# A nanobody against a stress responsive A/B barrel protein

The target is a stress responsive A/B barrel domain protein from Actinomycetes, possibly one domain of a longer chain. Its binding site runs from a helix through a loop into a strand.

Target sequence: MNESQFMHVVAFTLKPGVSREDPRAQAAATITSGHPAAIPEIATWYCGWDITHRPDSADFLLVSTFDTAADCETFQSHPEHQRGKEAWRQIATWMVADILPCGGEHS

Starting nanobody: EVQLVESGGGVVQPGGSLRLSCAASGFPSDDTVPYWYRQAAGIERELIAAIFTGGTIKYVDSVKGRFTISRDNSENTMYLQMNSLRAEDTGLYYCATKLINPGGFWGRYWGQGTLVTVSS

Here is the predicted structure of the unmutated complex.
Amino acid sequence: MNESQFMHVVAFTLKPGVSREDPRAQAAATITSGHPAAIPEIATWYCGWDITHRPDSADFLLVSTFDTAADCETFQSHPEHQRGKEAWRQIATWMVADILPCGGEHS
Amino acid sequence: EVQLVESGGGVVQPGGSLRLSCAASGFPSDDTVPYWYRQAAGIERELIAAIFTGGTIKYVDSVKGRFTISRDNSENTMYLQMNSLRAEDTGLYYCATKLINPGGFWGRYWGQGTLVTVSS
Repeated sequence: MNESQFMHVVAFTLKPGVSREDPRAQAAATITSGHPAAIPEIATWYCGWDITHRPDSADFLLVSTFDTAADCETFQSHPEHQRGKEAWRQIATWMVADILPCGGEHS
Repeated sequence: EVQLVESGGGVVQPGGSLRLSCAASGFPSDDTVPYWYRQAAGIERELIAAIFTGGTIKYVDSVKGRFTISRDNSENTMYLQMNSLRAEDTGLYYCATKLINPGGFWGRYWGQGTLVTVSS
């Protein structure tokens, strides 16, 4: 029961004029880092700020897994997720990728 | 290695009580969120009780007032006290926890389950 096959990845890019040190950006990251404790459907969760600052780098990355696509849909509608999404919407845009990992541990 | 082991399941008559225990070991930190789930034959596993960050406790409506989730951090053990049991409470009960590992990674860990049978 420790393996999850649905992976949900989000890469955030801060809007012009917003730095990573902006209190709003720090608050959004804090809210996002708290989701696993509040949202039962989340199996694994890892997030953090980019450290290389390349021209094509995102600013903040979230990597998460769920047992099923349906669990991810439940997560997306969860009030705590919506609160985090609203905090990011004010200061960032983002790209989403939902995948089943190639090869490996899936049955 | 994180391990969760449930105990306390068994056969009980309607109206009876059981106390489930979930012994945990191998935790890398104290930041955990304990959960109890159940699964009846032919249906999906259902979250029934959780202790969220800050100590807030949530129950599914069907068990409110009858079940109590608790934990003893000194023994790394969480409990589910089940009172006024009904036939529909029959199922396999799993403890689970989410915890943050040293690298900032949240993982979810499950027990193997303990069977509760409520029958007359």

Numbering is sequential along each chain and follows no antibody scheme. All structures and effects on binding are computed, not measured.

Initially, the binder's CDR1 and CDR2 loops rest against target Ala37 and Ala38 in the helix and Pro40 in the loop. CDR3 reaches the backbone of this region and follows the target strand from Ala43 to Tyr46. Each variant is compared with its parent, the best design up to that point.

## CDR2, CDR1 and the target's helix and loop

When Phe52 to Thr is introduced into the starting binder, predicted binding improves greatly. Both side chains lie against target Ala38 and Pro40, but their surroundings change. Binder Tyr35 gains a hydrogen bond to the backbone of target Pro40, binder Thr53 a backbone hydrogen bond with target Ala37, and binder Lys58 a salt bridge with target Glu41. Binder Leu47 leaves Pro40, and binder Arg108 loses its backbone bond to target Ala43. The smaller threonine probably lets its neighbours settle closer. This variant becomes the parent.

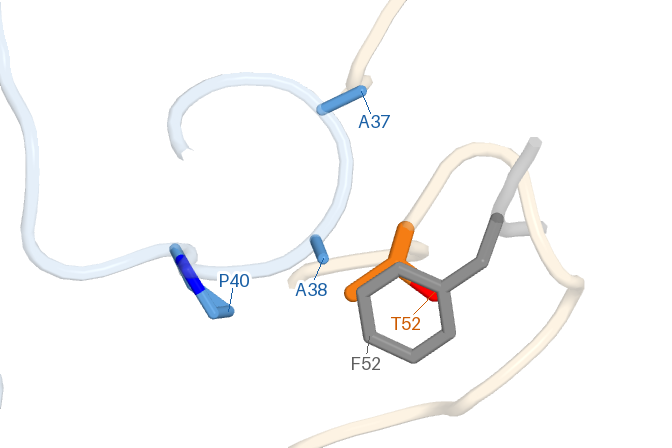
Phe52 to Thr, with the old side chain gray, the new one orange, and target Ala37, Ala38 and Pro40 blue. These views use one predicted model apiece and draw its polar contacts as dashes; the discussion ignores those that don't recur across predictions.

For the variant with Thr52 to Met and Gly104 to Phe, predicted affinity is far lower than the parent's. In the parent, Thr52 meets target Ala38 and Pro40, while Gly104 grazes target Trp45 and Tyr46. The variant cannot be placed reliably on the target. Added bulk at either position could be responsible, and neither replacement is kept.

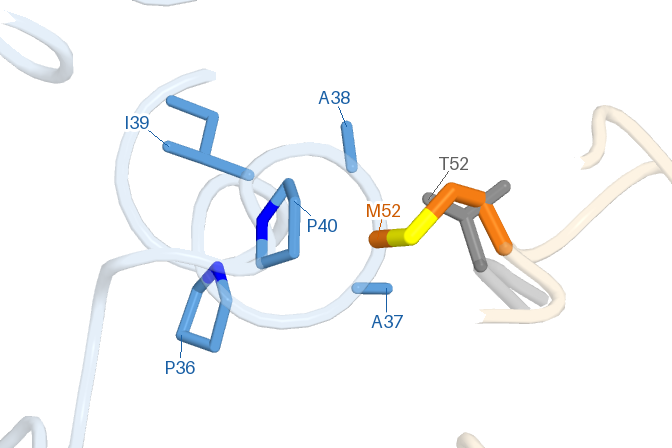
Thr52 to Met beside the target stretch from Pro36 to Pro40.

The binder is next modified through Tyr35 to Phe and Gly104 to Gln, and its computed affinity falls sharply. Phenylalanine lacks the hydroxyl that bonds to the backbone of target Pro40, and glutamine adds a side chain near target Trp45 and Tyr46. No dependable structure emerges, so the two effects cannot be separated. The parent stays.

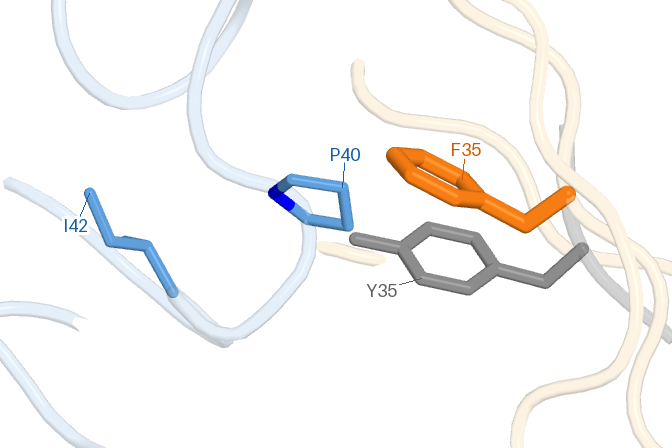
Tyr35 to Phe, with target Pro40 and Ile42.

Carrying Pro28 to Thr and Asp31 to Asn, the binder is predicted to bind better than the parent. Position 28 has no lasting contact with the target before or after, while Asn31 gains a slight touch on target Ala37. Removing a charge or relaxing a proline constraint might help CDR1 settle, but the contacts explain little. Both replacements are carried forward.

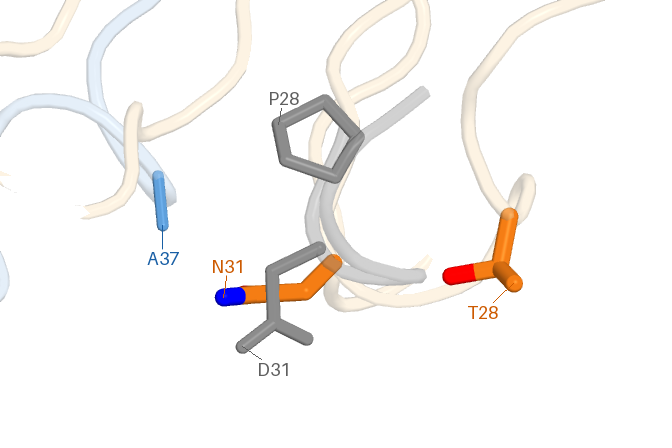
Asp31 to Asn and Pro28 to Thr, with target Ala37.

## CDR3 and the target strand

When Pro34 to Asn and Gly103 to Leu enter the parent, modelled binding improves. Neither residue at position 34 steadily engages the target, and Leu103 only brushes target Tyr46, as glycine does. Elsewhere, binder Val33 gains contact with target Pro40, while binder Thr53 loses its hydrogen bonds and packing with target Ala37. A shift in loop shape is plausible, though neither replacement can be credited alone. Both pass into the new parent.

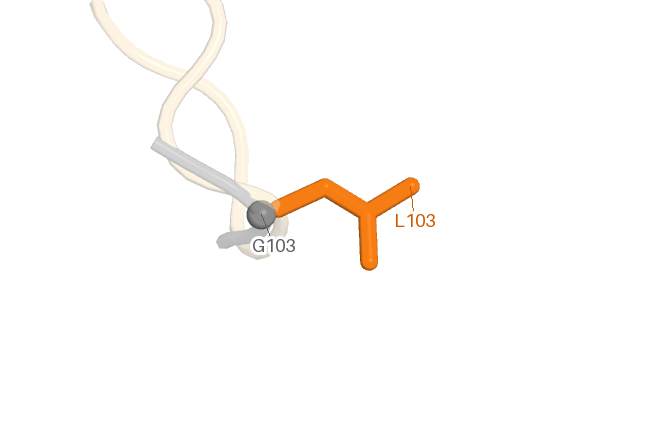
Gly103 to Leu, with no target residue near enough to be drawn.

With Gly104 to Leu and Phe105 to Leu, the variant's expected affinity is far below the parent's. Gly104 lightly touches target Trp45 and Tyr46, and Phe105 rests on target Thr44 and Tyr46, but neither leucine holds a stable contact. This part of CDR3 appears to lose its seat on the strand, perhaps for want of glycine's flexibility or of the aromatic ring. The parent is retained.

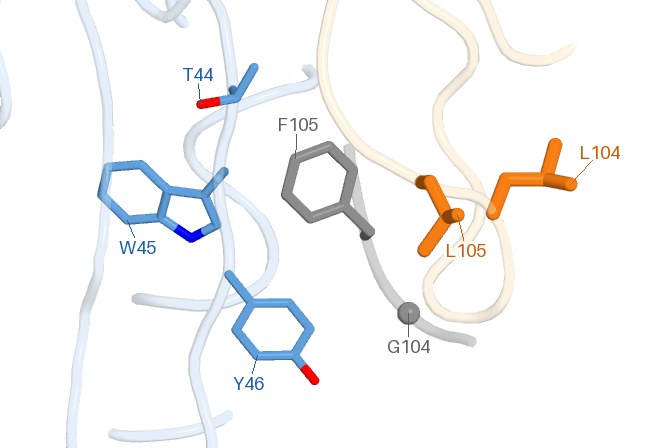
Gly104 to Leu and Phe105 to Leu, with target Thr44, Trp45 and Tyr46.

## Around target Pro40

The binder is modified through Tyr35 to Phe alone, and its predicted affinity drops steeply. The ring still lies against target Pro40, but the hydrogen bond to that residue's backbone is gone. Packing is also lost between binder Val33 and Pro40, and between binder Lys58 and target Glu41. Since only a hydroxyl is removed, its bond likely positions this whole face of the binder. Tyr35 stays.

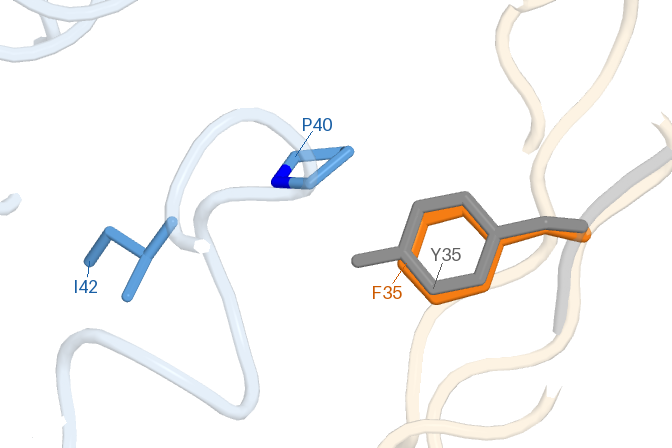
Tyr35 to Phe beside target Pro40 and Ile42.

Carrying Ala50 to Val and Gly107 to Asp, the binder is expected to bind worse than the parent. Val50 meets target Pro40 just as alanine does. Asp107 trades glycine's faint contact with target Ala43 and Thr44 for a hydrogen bond to target Tyr46, while binder Lys58 stops packing against target Glu41. A new hydrogen bond need not be a net gain: crowding at 50 or the cost of stripping water from a carboxylate could outweigh it. Neither replacement is kept.

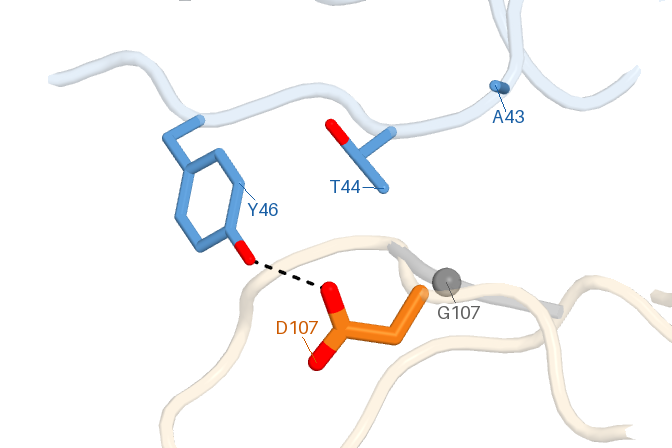
Gly107 to Asp, with target Ala43, Thr44 and Tyr46.

When Thr52 to Asp is introduced, computed binding declines. Threonine in this parent sits against target Pro40, whereas aspartate sits against target Ala38. Binder Thr53 recovers its hydrogen bonds and packing with target Ala37, but binder Lys58 loses packing with target Glu41. A charged group probably suits this nonpolar patch less well than threonine with its methyl group, and Thr52 remains.

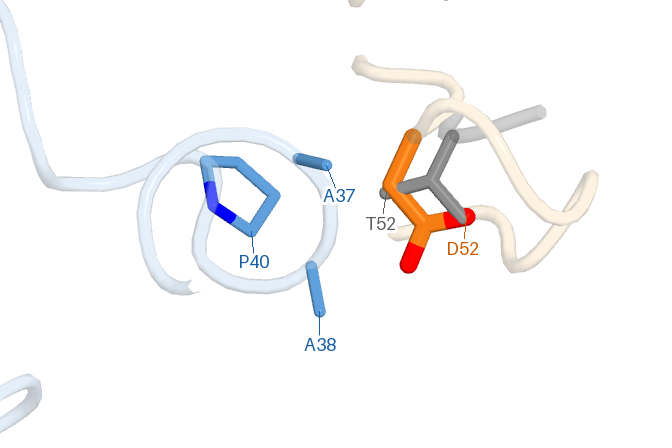
Thr52 to Asp, with target Ala37, Ala38 and Pro40.

## The base and tip of CDR3

For the variant combining Leu99 to Pro and Leu103 to Gly, modelled affinity is much lower than the parent's. Position 99 makes no persistent target contact in either form. Gly103 keeps a marginal contact with target Tyr46 and also skims target Cys47, and binder Thr53 regains packing with target Ala37. These contacts do not explain the loss. Proline may distort CDR3, but its effect is not isolated. Both leucines stay.

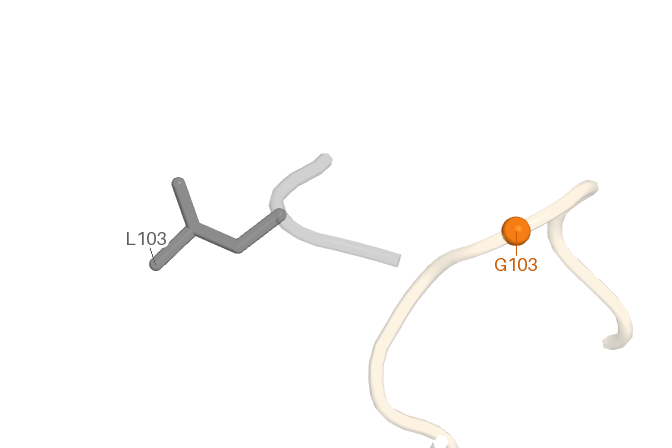
Leu103 to Gly, with the old binder laid onto the new pose and no target residue close enough to draw.

The binder is altered through Lys98 to Ser and Phe105 to Met, and its expected affinity falls a long way. In the parent, Lys98 hydrogen-bonds to the backbone of target Pro36, Ile39 and Ile42, and Phe105 covers target Thr44 and Tyr46. The variant yields no trustworthy complex. A lysine ammonium group suits the carbonyls exposed at a helix end, and serine is probably too short to reach them, although methionine may contribute to the loss. The parent stands.

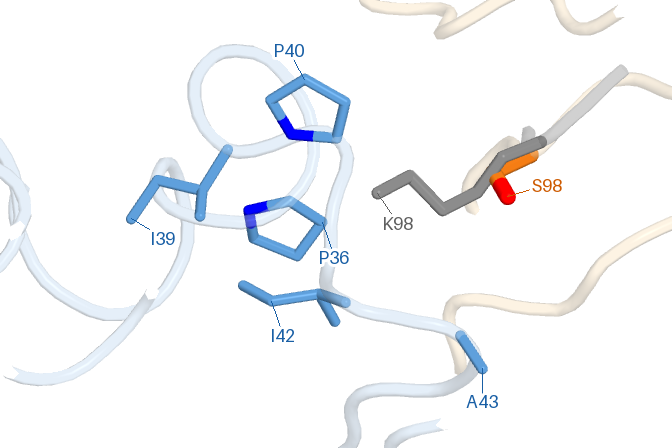
Lys98 to Ser, with target residues including Pro36, Ile39 and Ile42.

Carrying Phe105 to Leu and Gly107 to Ala, the binder is predicted to bind much like the parent. Leu105 keeps the contact with target Tyr46 but not Thr44. Ala107, like glycine, grazes target Ala43 and Thr44, and binder Lys58 loses packing with target Glu41. An aliphatic residue at 105 and a methyl group at 107 seem tolerable together, but they bring no gain and are not carried forward.

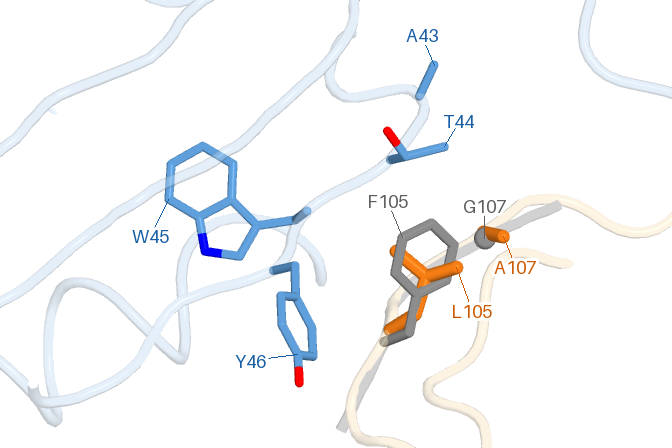
Phe105 to Leu and Gly107 to Ala along the target strand from Ala43 to Tyr46.

When Val33 to Ala and Phe105 to Thr are introduced, modelled binding declines sharply. The parent's Val33 lies against target Ala37 and Pro40, and its Phe105 against target Thr44 and Tyr46. The variant's placement is too uncertain to assign contacts. Both replacements remove nonpolar surface, so either or both may be responsible, and neither is kept.

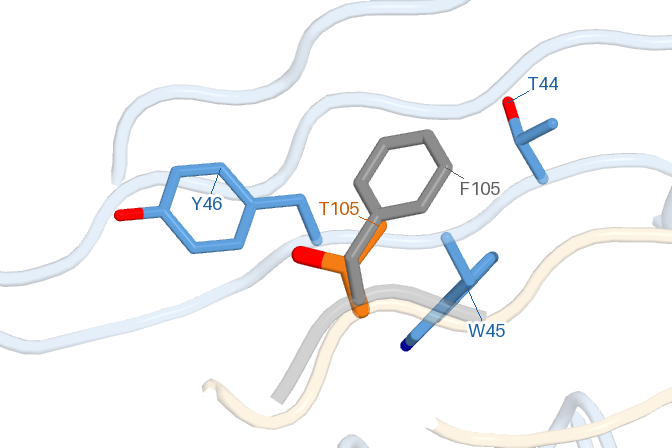
Phe105 to Thr, with target Thr44, Trp45 and Tyr46.

With Phe105 to Leu alone, computed affinity is about the same as the parent's. Leucine again holds target Tyr46 and gives up Thr44, so the aromatic ring appears dispensable. This also points to Gly104 to Leu as the damaging replacement in the earlier double leucine variant, at least in that combination. The parent keeps Phe105.

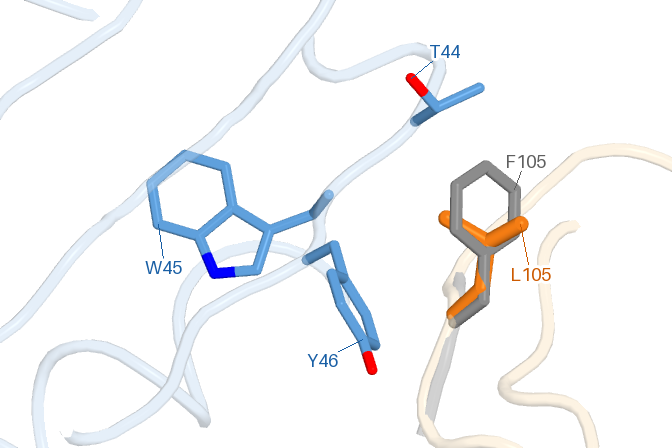
Phe105 to Leu beside target Thr44, Trp45 and Tyr46.

## The end of the target helix

The binder is modified through Lys98 to Val and Gly104 to His, and its predicted affinity falls steeply. No reliable bound arrangement is found. Valine's side chain cannot supply lysine's hydrogen bonds to target Pro36, Ile39 and Ile42, and histidine adds bulk where glycine skims target Trp45 and Tyr46. Either could account for the loss, and the parent is unchanged.

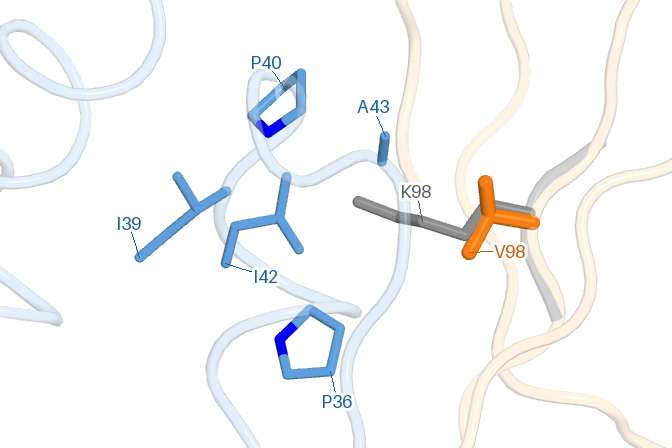
Lys98 to Val, with the variant laid onto the parent's pose near target Pro36, Ile39 and Ile42.

Carrying Thr52 to Phe, the binder is expected to bind far worse than the parent. The contact at 52 moves from target Pro40 to Ala38. Binder Val33 and Ala50 come away from Pro40, and binder Tyr35 loses its hydrogen bond there, although binder Arg108 regains its backbone bond with target Ala43. As in the starting design, the large ring seems to keep Tyr35 from its backbone partner. Threonine is retained.

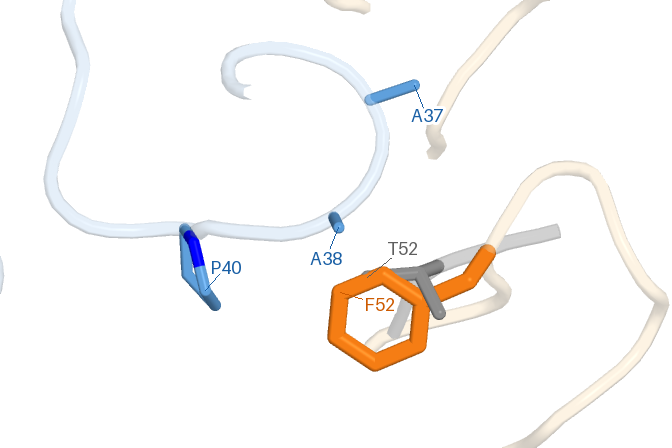
Thr52 to Phe, with target Ala37, Ala38 and Pro40.

## The whole interface

The best design carries Pro28 to Thr, Asp31 to Asn, Pro34 to Asn, Phe52 to Thr and Gly103 to Leu. It is predicted to bind far better than the start, with a confidently modelled interface.

Final sequence: EVQLVESGGGVVQPGGSLRLSCAASGFTSDNTVNYWYRQAAGIERELIAAITTGGTIKYVDSVKGRFTISRDNSENTMYLQMNSLRAEDTGLYYCATKLINPLGFWGRYWGQGTLVTVSS

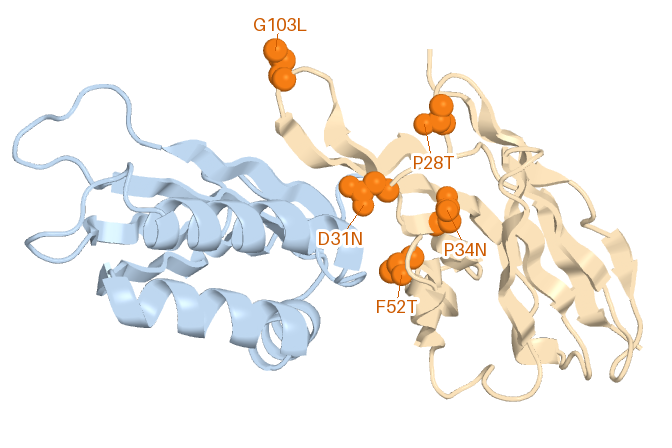
The final complex, with the target pale blue, the binder pale orange and side chains that differ from the start as orange spheres.

The predictions favor a binder that fits closely around target Pro40. The clearest preferences are tyrosine at 35, whose hydroxyl reaches the target backbone, and a small, uncharged threonine at 52. Binder Val33 and Ala50 complete this patch, and binder Lys58 pairs with target Glu41.

In CDR3, they favor keeping Lys98 for the target's exposed carbonyls and glycine at 104, although neither is replaced alone. Position 105 accepts phenylalanine or leucine against target Tyr46. Two binder residues contribute contacts but are never varied: Trp106 lies on target Pro36, Ala37 and Trp45, and Arg108 forms a salt bridge with target Asp67. The replacements at 28, 31, 34 and 103 help as pairs, perhaps through loop shape.

The predictions argue against a large ring or negative charge at 52 and against losing the hydroxyl at 35. On the weaker evidence of paired replacements, they also discourage bulk at 104, a short side chain at 98, proline at 99, and trimming nonpolar surface from 33 and 105 together.